Engineer: The target is from the arf-GAP with SH3 domain, ANK repeat and PH domain-containing protein 2-like of Perciformes: RKCQDPPELHGSVSASSPHAEKAYPKQRPKRVKAIYNCVADNPDELTFSEGEVIVVDGEEDQEWWLGHIEGDPMRRGAFPVTFVHFIAD

The starting design is a 90-residue minibinder: MDSDIEKKIRRYKGRAAQMLGIFEKFIEEHGGDDDDDDEDEYKEIAEKFKDLLKKLENPDDIDEDDLEEIIEEVRELEKDVLDKIRKAKK

Predicted complex (target, then binder):
């Protein structure tokens, strides 16, 4: 039992820094750009103006997605998909 | 139960109102010139949105079946509006 697996502690600190696994998939969130102004009508909806970029956080259904304004995560909510366009990466 | 329907009614009322405002601005910017036979169609689409907004102003009178019909009409009109705007912006 040796050198193979250092259960022995090596590094009390290693865990915190390391980069452990780069195996995590790099999730690049989808980003859409508002092509029309939209004003929220319910508290769970997002208000945005034409030209703002919305980072997609999920989907409620095929016509309503969930997201937040890029750079302003407190502005978040549901928005209609027809008012945005995917940003090509 | 009723609040779920009311939430959807407000959602689609706002969506239709915003699309109507976008389309009315488009008509003002393009319809003043003149143009093809599509101008009468633009005005009819705007009237249909206004009729849908009138229906949505009375959420207490809308049940689930009515709401499904209104949603489908909003969806179709949105497709028409977006198609008209894209064609005009070529």

How does it sit?

Analyst: All structures and binding effects here are computed predictions, not measurements. The binder uses helices 1 and 3. Its Lys7, Arg11, Arg15 and Arg75 form salt bridges with the target's acidic Asp44, Glu45, Glu60 and Glu63. Its Arg15, Gln18, Met19, Ile22 and Leu82 cover a surface that includes target Trp64, Pro80, Phe83 and Tyr36.

Engineer: The first step is Q18N. Gln18 rests against target Cys38, Val39 and Phe83.

Analyst: Predicted binding is improved, and this becomes the template, the best design so far. Asn18 keeps Cys38 and Phe83 and hydrogen-bonds to the Val39 backbone. The shorter side chain probably positions its amide better.

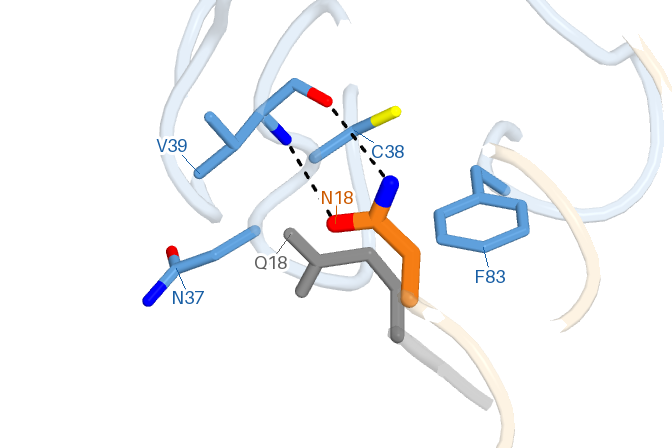
Q18N near target Cys38, Val39 and Phe83, with the old side chain gray, the new one orange and target residues blue. Each close-up shows one of several predicted models, with close polar atoms joined by dashes; a bond that most other predictions lack is treated as absent in the text.

Engineer: What about R11L? Arg11 pairs with target Asp44, Glu45 and Glu60 and leans on Trp64.

Analyst: Predicted affinity is about the same, so the template stays. Leu11 has no steady contact and the binder sits differently, so this doesn't show that arginine is dispensable in the original pose.

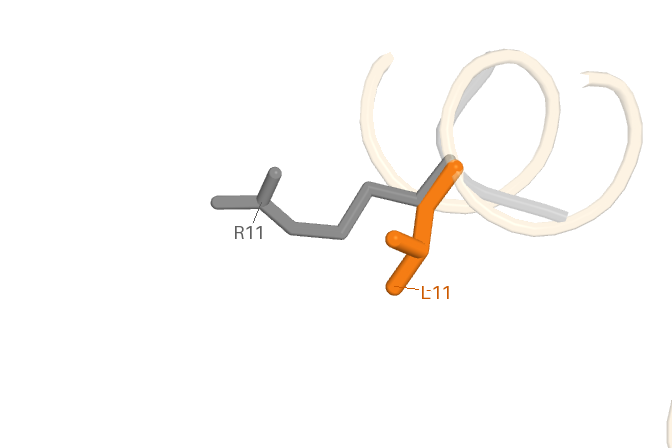
R11L, with the old binder laid onto the new pose.

Engineer: Next is R15K/I22V/R75K/E78D. On the target, both arginines pair with Glu63, Arg15 also touches Trp64 and Pro80, Ile22 meets Tyr36 and Phe83, and Glu78 hydrogen-bonds to Thr82.

Analyst: Predicted binding is essentially unchanged, and none is kept. Both lysines still pair with Glu63, Val22 retains Tyr36, and Asp78 touches Thr82. Similar chemistry seems to preserve the main contacts.

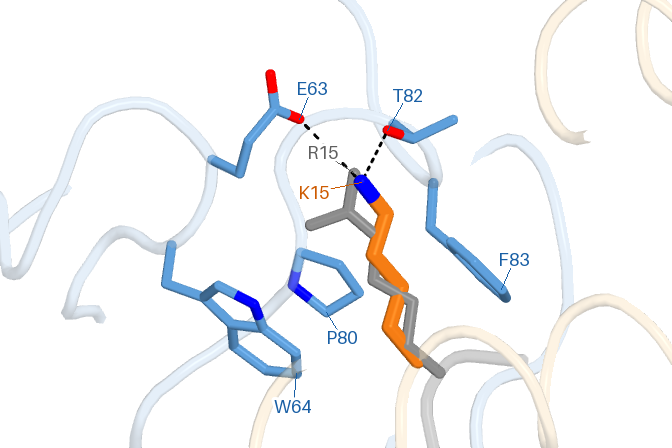
R15K among target Glu63, Trp64, Pro80, Thr82 and Phe83.

Engineer: And I22R, at that contact with target Tyr36 and Phe83?

Analyst: It is predicted to bind worse. Arg22 leaves both rings for the backbone of target Asn37, while binder Asn18 loses its packing and Arg15 its salt bridge. A long, charged side chain apparently suits this aromatic patch poorly.

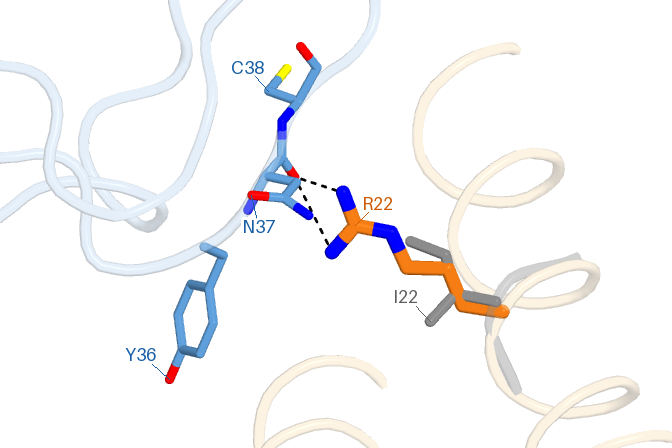
I22R near target Tyr36, Asn37 and Cys38, with the old binder laid onto the new pose.

Engineer: How about R15H/E78D/L82Y? Arg15 contacts target Glu63, Trp64 and Pro80, Glu78 bonds to Thr82, and Leu82 touches Tyr36.

Analyst: The trio is predicted to stabilize the complex and becomes the template. His15 gives up Glu63 but lies against Trp64, Pro80 and Phe83. Asp78 keeps the hydrogen bond, and Tyr82 reaches target Ile35 and His85. The new rings may cover this surface better, though no mutation can be credited alone.

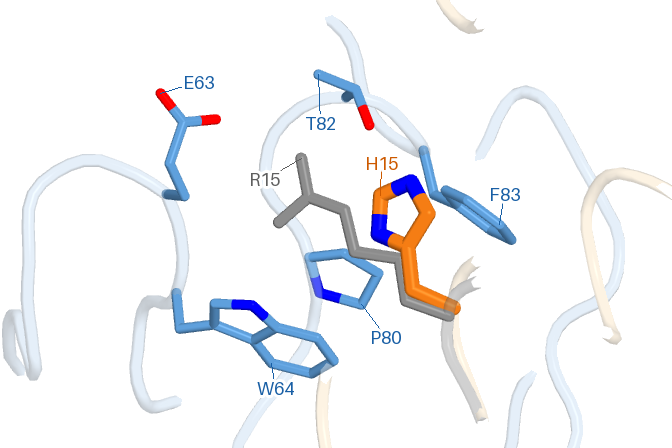
R15H beside target Glu63, Trp64, Pro80 and Phe83.

Engineer: Then K7E/H15D/N18Q/R75H. Lys7 and Arg75 pair with target Glu60 and Glu63, His15 sits on Trp64, Pro80 and Phe83, and Asn18 bonds to Val39.

Analyst: Predicted affinity decreases sharply, and no reliable pose emerges. Adding acids and removing positive charges plausibly sets up repulsion from this acidic site.

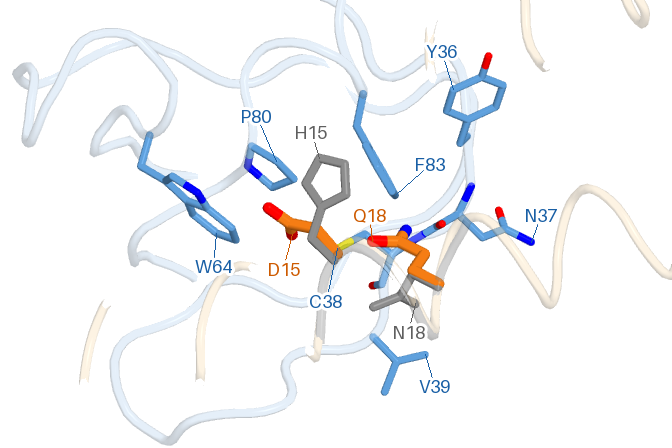
H15D and N18Q near target Val39, Trp64 and Phe83, with the variant laid onto the earlier pose.

Engineer: What does M19F do? Met19 lies against target Tyr36 and Phe83.

Analyst: Predicted binding is reduced. Phe19 touches the same rings, so the contacts don't explain it. Flexible methionine may simply fit better.

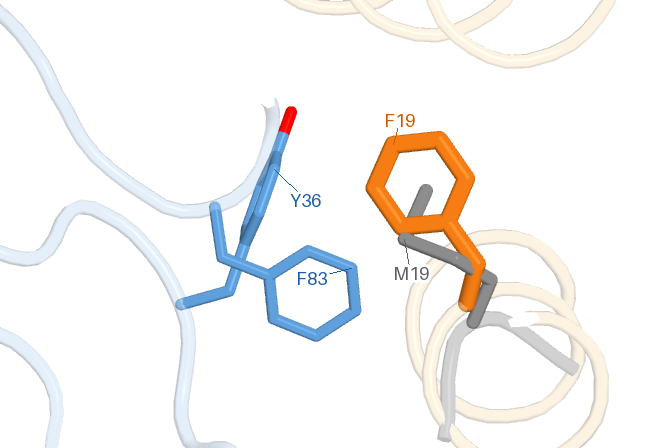
M19F beside target Tyr36 and Phe83.

Engineer: Now R10Y/N18M/K89E. Arg10 hydrogen-bonds to target Asn42, Asn18 to the Val39 backbone, and Lys89 grazes Glu50.

Analyst: This is predicted to destabilize the complex. Tyr10 and Glu89 find no lasting partner, and Met18 touches target Cys38 and Phe83 without the backbone bond. The lost hydrogen bonds are a likely cost.

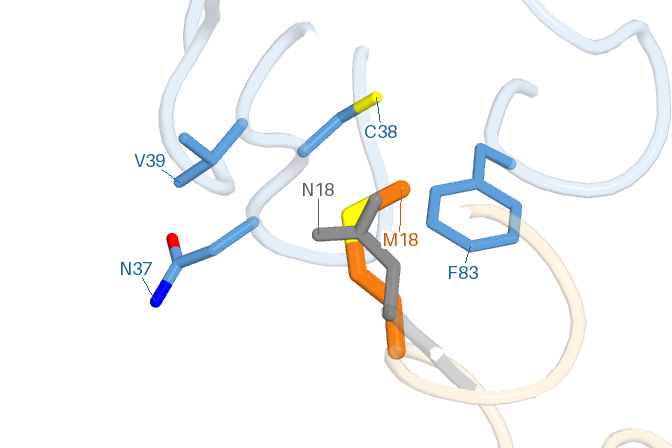
N18M near target Cys38, Val39 and Phe83.

Engineer: And H15L/D33S/E57D/D80E? Only His15 has steady contacts, with target Trp64, Pro80 and Phe83.

Analyst: The variant is predicted to bind far worse, without a dependable pose. Suspicion falls on Leu15, which lacks the polar groups of histidine, arginine and lysine, but the others could affect the fold.

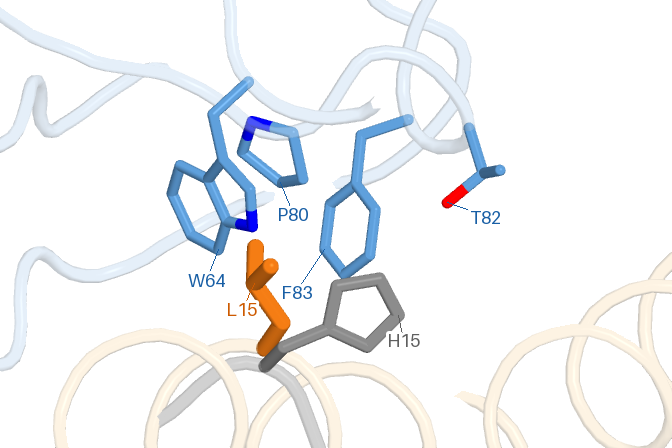
H15L near target Trp64, Pro80 and Phe83, with the variant laid onto the earlier pose.

Engineer: Take G14R/N18R/M19I. Gly14 skims target Asp41, Asn18 holds Cys38, Val39 and Phe83, and Met19 meets Tyr36 and Phe83.

Analyst: Predicted binding is greatly reduced, and the placement is uncertain. Two arginines may crowd the target loop, even with an acid nearby.

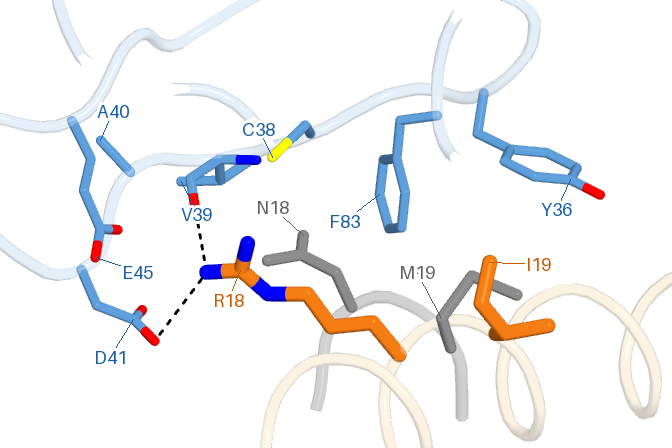
N18R and M19I near target Tyr36, Val39, Asp41 and Phe83.

Engineer: What of F49I, in helix 2? Phe49 has no steady target contact.

Analyst: Predicted affinity hardly moves, and the template stays. Ile49 makes no steady contact either, though binder Met19 loses target Tyr36 and Phe83, perhaps through a shift in helix packing.

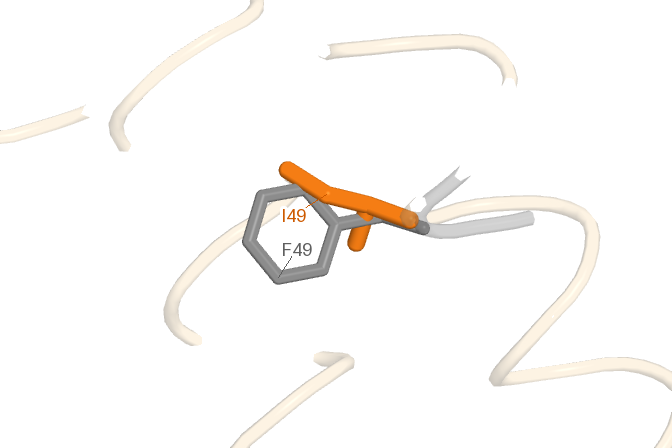
F49I, with no target residue close enough to draw.

Engineer: And G14H, where glycine just brushes target Asp41?

Analyst: Predicted affinity decreases. His14 touches Asp41 and bonds to the target's Val39 backbone, but binder Asn18 loses that bond and its Cys38 contact. The bulky ring seems to displace a useful neighbor.

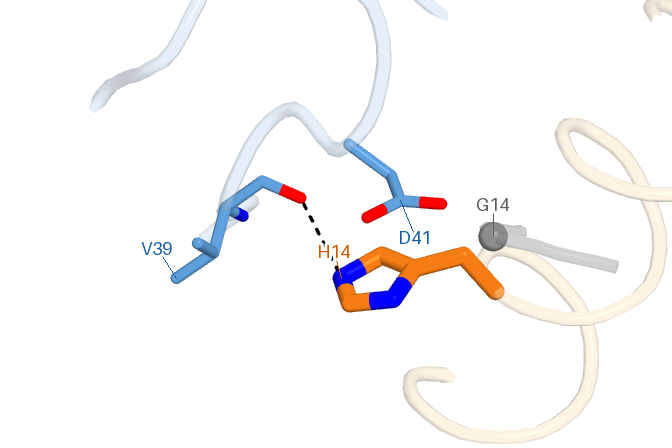
G14H beside target Val39 and Asp41.

Engineer: Next, N18S/I22V/Y82V. Asn18 contacts target Cys38, Val39 and Phe83, Ile22 touches Tyr36 and Phe83, and Tyr82 covers Ile35 and His85.

Analyst: These are predicted to destabilize the complex severely. Ser18 keeps only Phe83, Val22 only Tyr36, and Val82 scarcely reaches the target. Binder Arg75 loses its salt bridge, and Asp78 comes near like-charged target Glu63. Shrinking all three probably removes too much packing.

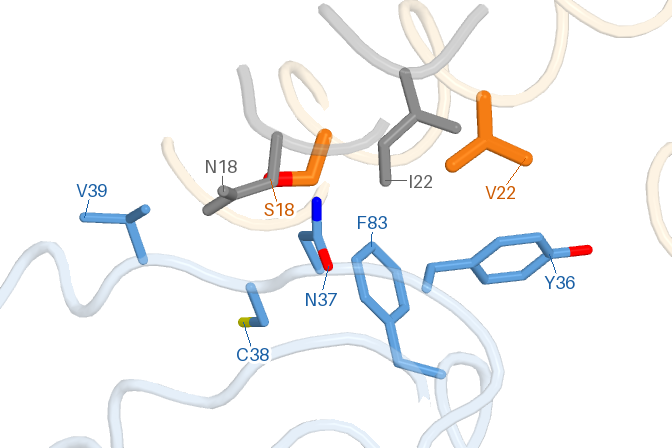
N18S and I22V near target Tyr36, Cys38, Val39 and Phe83.

Engineer: How does Y12F/I22A/D78K/Y82L fare? On the target, Tyr12 touches Trp64, Ile22 meets Tyr36 and Phe83, Asp78 bonds to Thr82, and Tyr82 covers Ile35 and His85.

Analyst: It is predicted to bind much worse, with no trustworthy pose. Reduced packing and the charge reversal could both contribute.

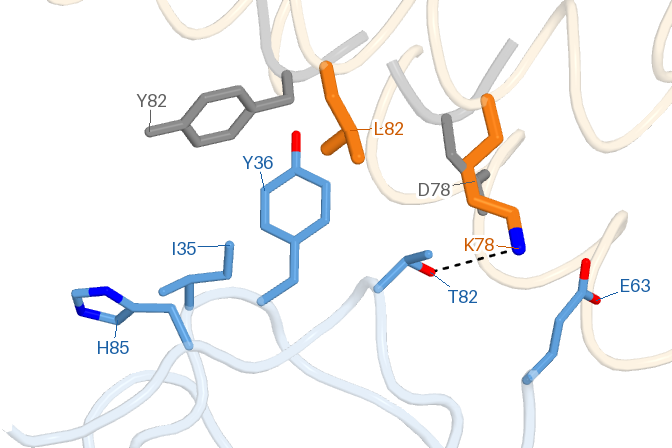
D78K and Y82L near target Ile35, Thr82 and His85.

Engineer: What about I22W, again where isoleucine meets target Tyr36 and Phe83?

Analyst: Predicted binding is reduced. Trp22 keeps Tyr36 but loses Phe83, although binder Val81 and Ile85 now rest on Tyr36. As with arginine, the side chain may be too large.

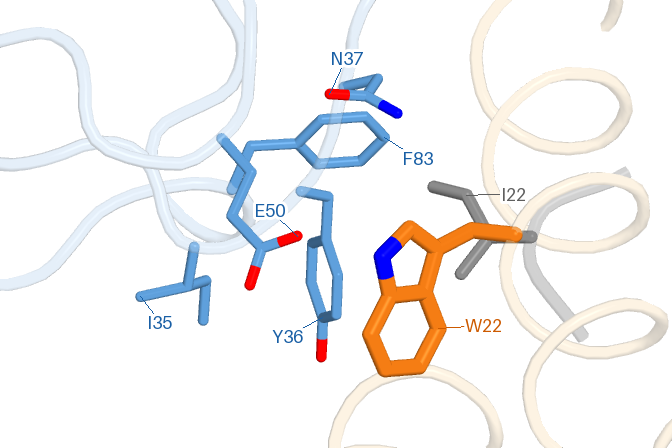
I22W near target Tyr36, Asn37 and Phe83.

Engineer: Then K8I/R11K/K89R. Lys8 and Lys89 graze target Asp61 and Glu50, and Arg11 pairs with Asp44, Glu45 and Glu60.

Analyst: Predicted affinity decreases steeply, and no convincing pose remains. Lysine may not span those acids as arginine does, but it isn't tested alone, and the neutral R11L result argues for caution.

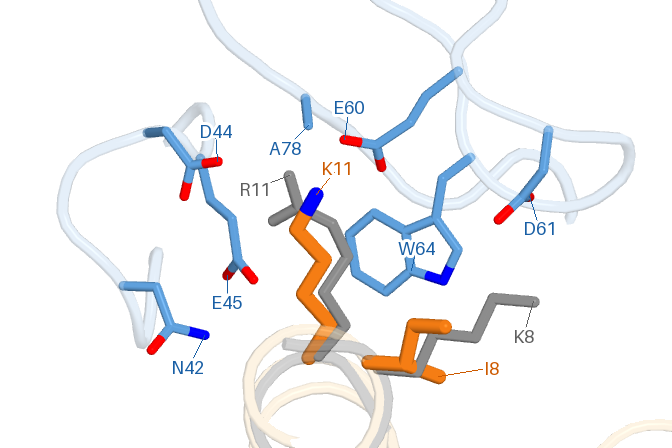
R11K and K8I near target Asp44, Glu45, Glu60 and Asp61, with the variant laid onto the earlier pose.

Engineer: And G14S/A17K/I22V/K79A? Gly14 skims target Asp41, Ile22 meets Tyr36 and Phe83, and Ala17 and Lys79 have no steady partners.

Analyst: This is predicted to bind better and becomes the template. Ser14 touches target Asp41 and Trp64 and hydrogen-bonds to Glu45, while Lys17 forms a salt bridge with Asp41. Val22 keeps Tyr36, and Ala79 stays free. The new polar contacts likely help, though their shares are unknown.

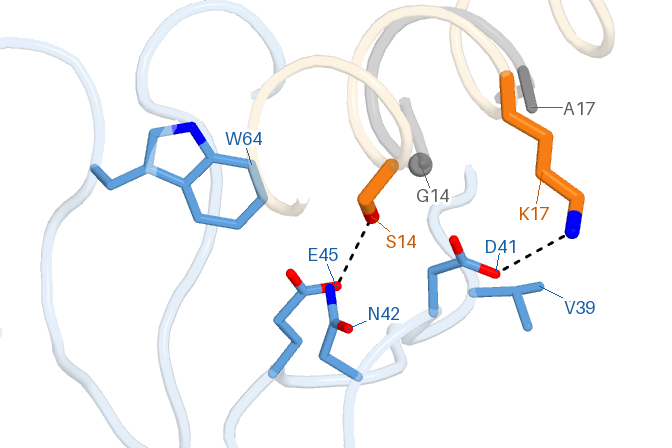
G14S and A17K near target Asp41, Glu45 and Trp64.

Engineer: Consider N58K/L77V/V81M. Asn58 and Leu77 lack steady target contacts, and Val81 brushes target Tyr36.

Analyst: Predicted binding is reduced. The contacts are essentially unchanged and offer no explanation. The binder's own packing may suffer.

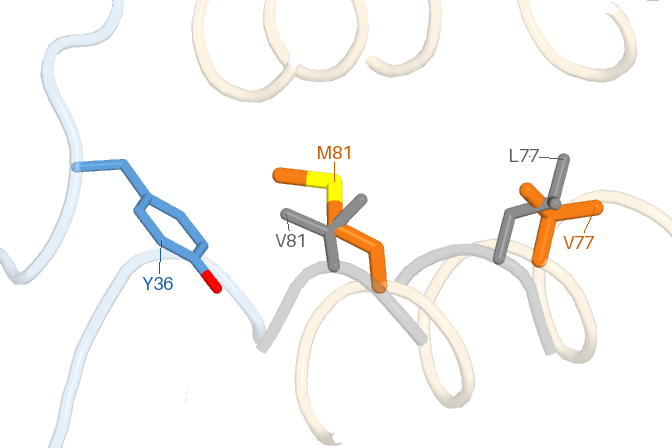
V81M and L77V, with target Tyr36.

Engineer: What about R11F/V22F/K25L/Y82L? Arg11 pairs with target Asp44, Glu45 and Glu60, Val22 touches Tyr36, Lys25 grazes Asn37, and Tyr82 covers Ile35 and His85.

Analyst: The set is predicted to destabilize the complex greatly, leaving the pose unresolved. Lost salt bridges, added bulk at binder position 22 and the missing tyrosine are all candidates.

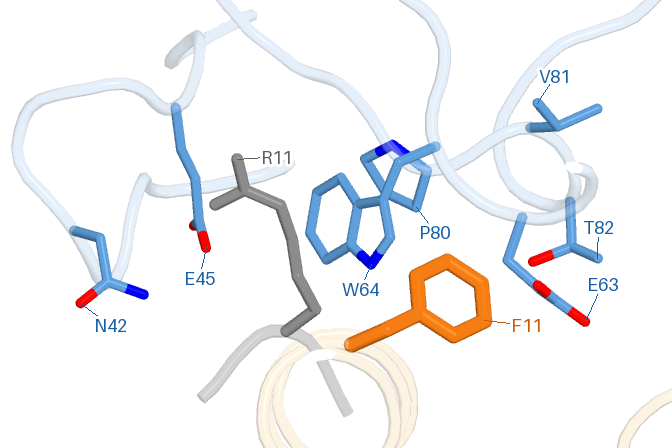
R11F near target Glu45, Glu63 and Trp64.

Engineer: Which design is best overall?

Analyst: The one carrying G14S/R15H/A17K/Q18N/I22V/E78D/K79A/L82Y. It is predicted to bind far better than the start, with a confidently modelled interface: MDSDIEKKIRRYKSHAKNMLGVFEKFIEEHGGDDDDDDEDEYKEIAEKFKDLLKKLENPDDIDEDDLEEIIEEVRELDADVYDKIRKAKK

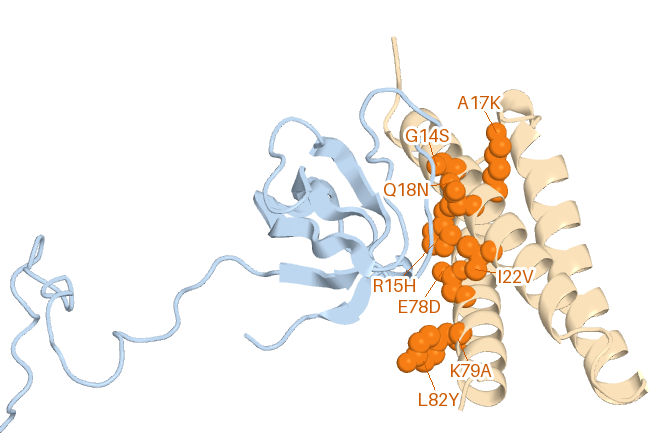
The final complex, with the target pale blue, the binder pale orange and side chains that differ from the start as orange spheres.

Engineer: So what does this target want?

Analyst: The predictions favor positive binder residues facing the target's acids: Lys7 at Glu60, Arg11 at Asp44, Glu45 and Glu60, Lys17 at Asp41, and Arg75 at Glu63. They favor compact polar side chains for hydrogen bonds: Ser14 to target Glu45, Asn18 to the Val39 backbone, and His15 and Asp78 to Thr82. For packing, they favor flexible Met19 on target Tyr36 and Phe83, valine or isoleucine at binder position 22, and Tyr82 over target Ile35 and His85.

They disfavor bulk at binder positions 14 and 22 and phenylalanine at 19. With less certainty, because those mutations come in groups, they also disfavor new acids facing the acidic patch and shrinking several packing residues at once.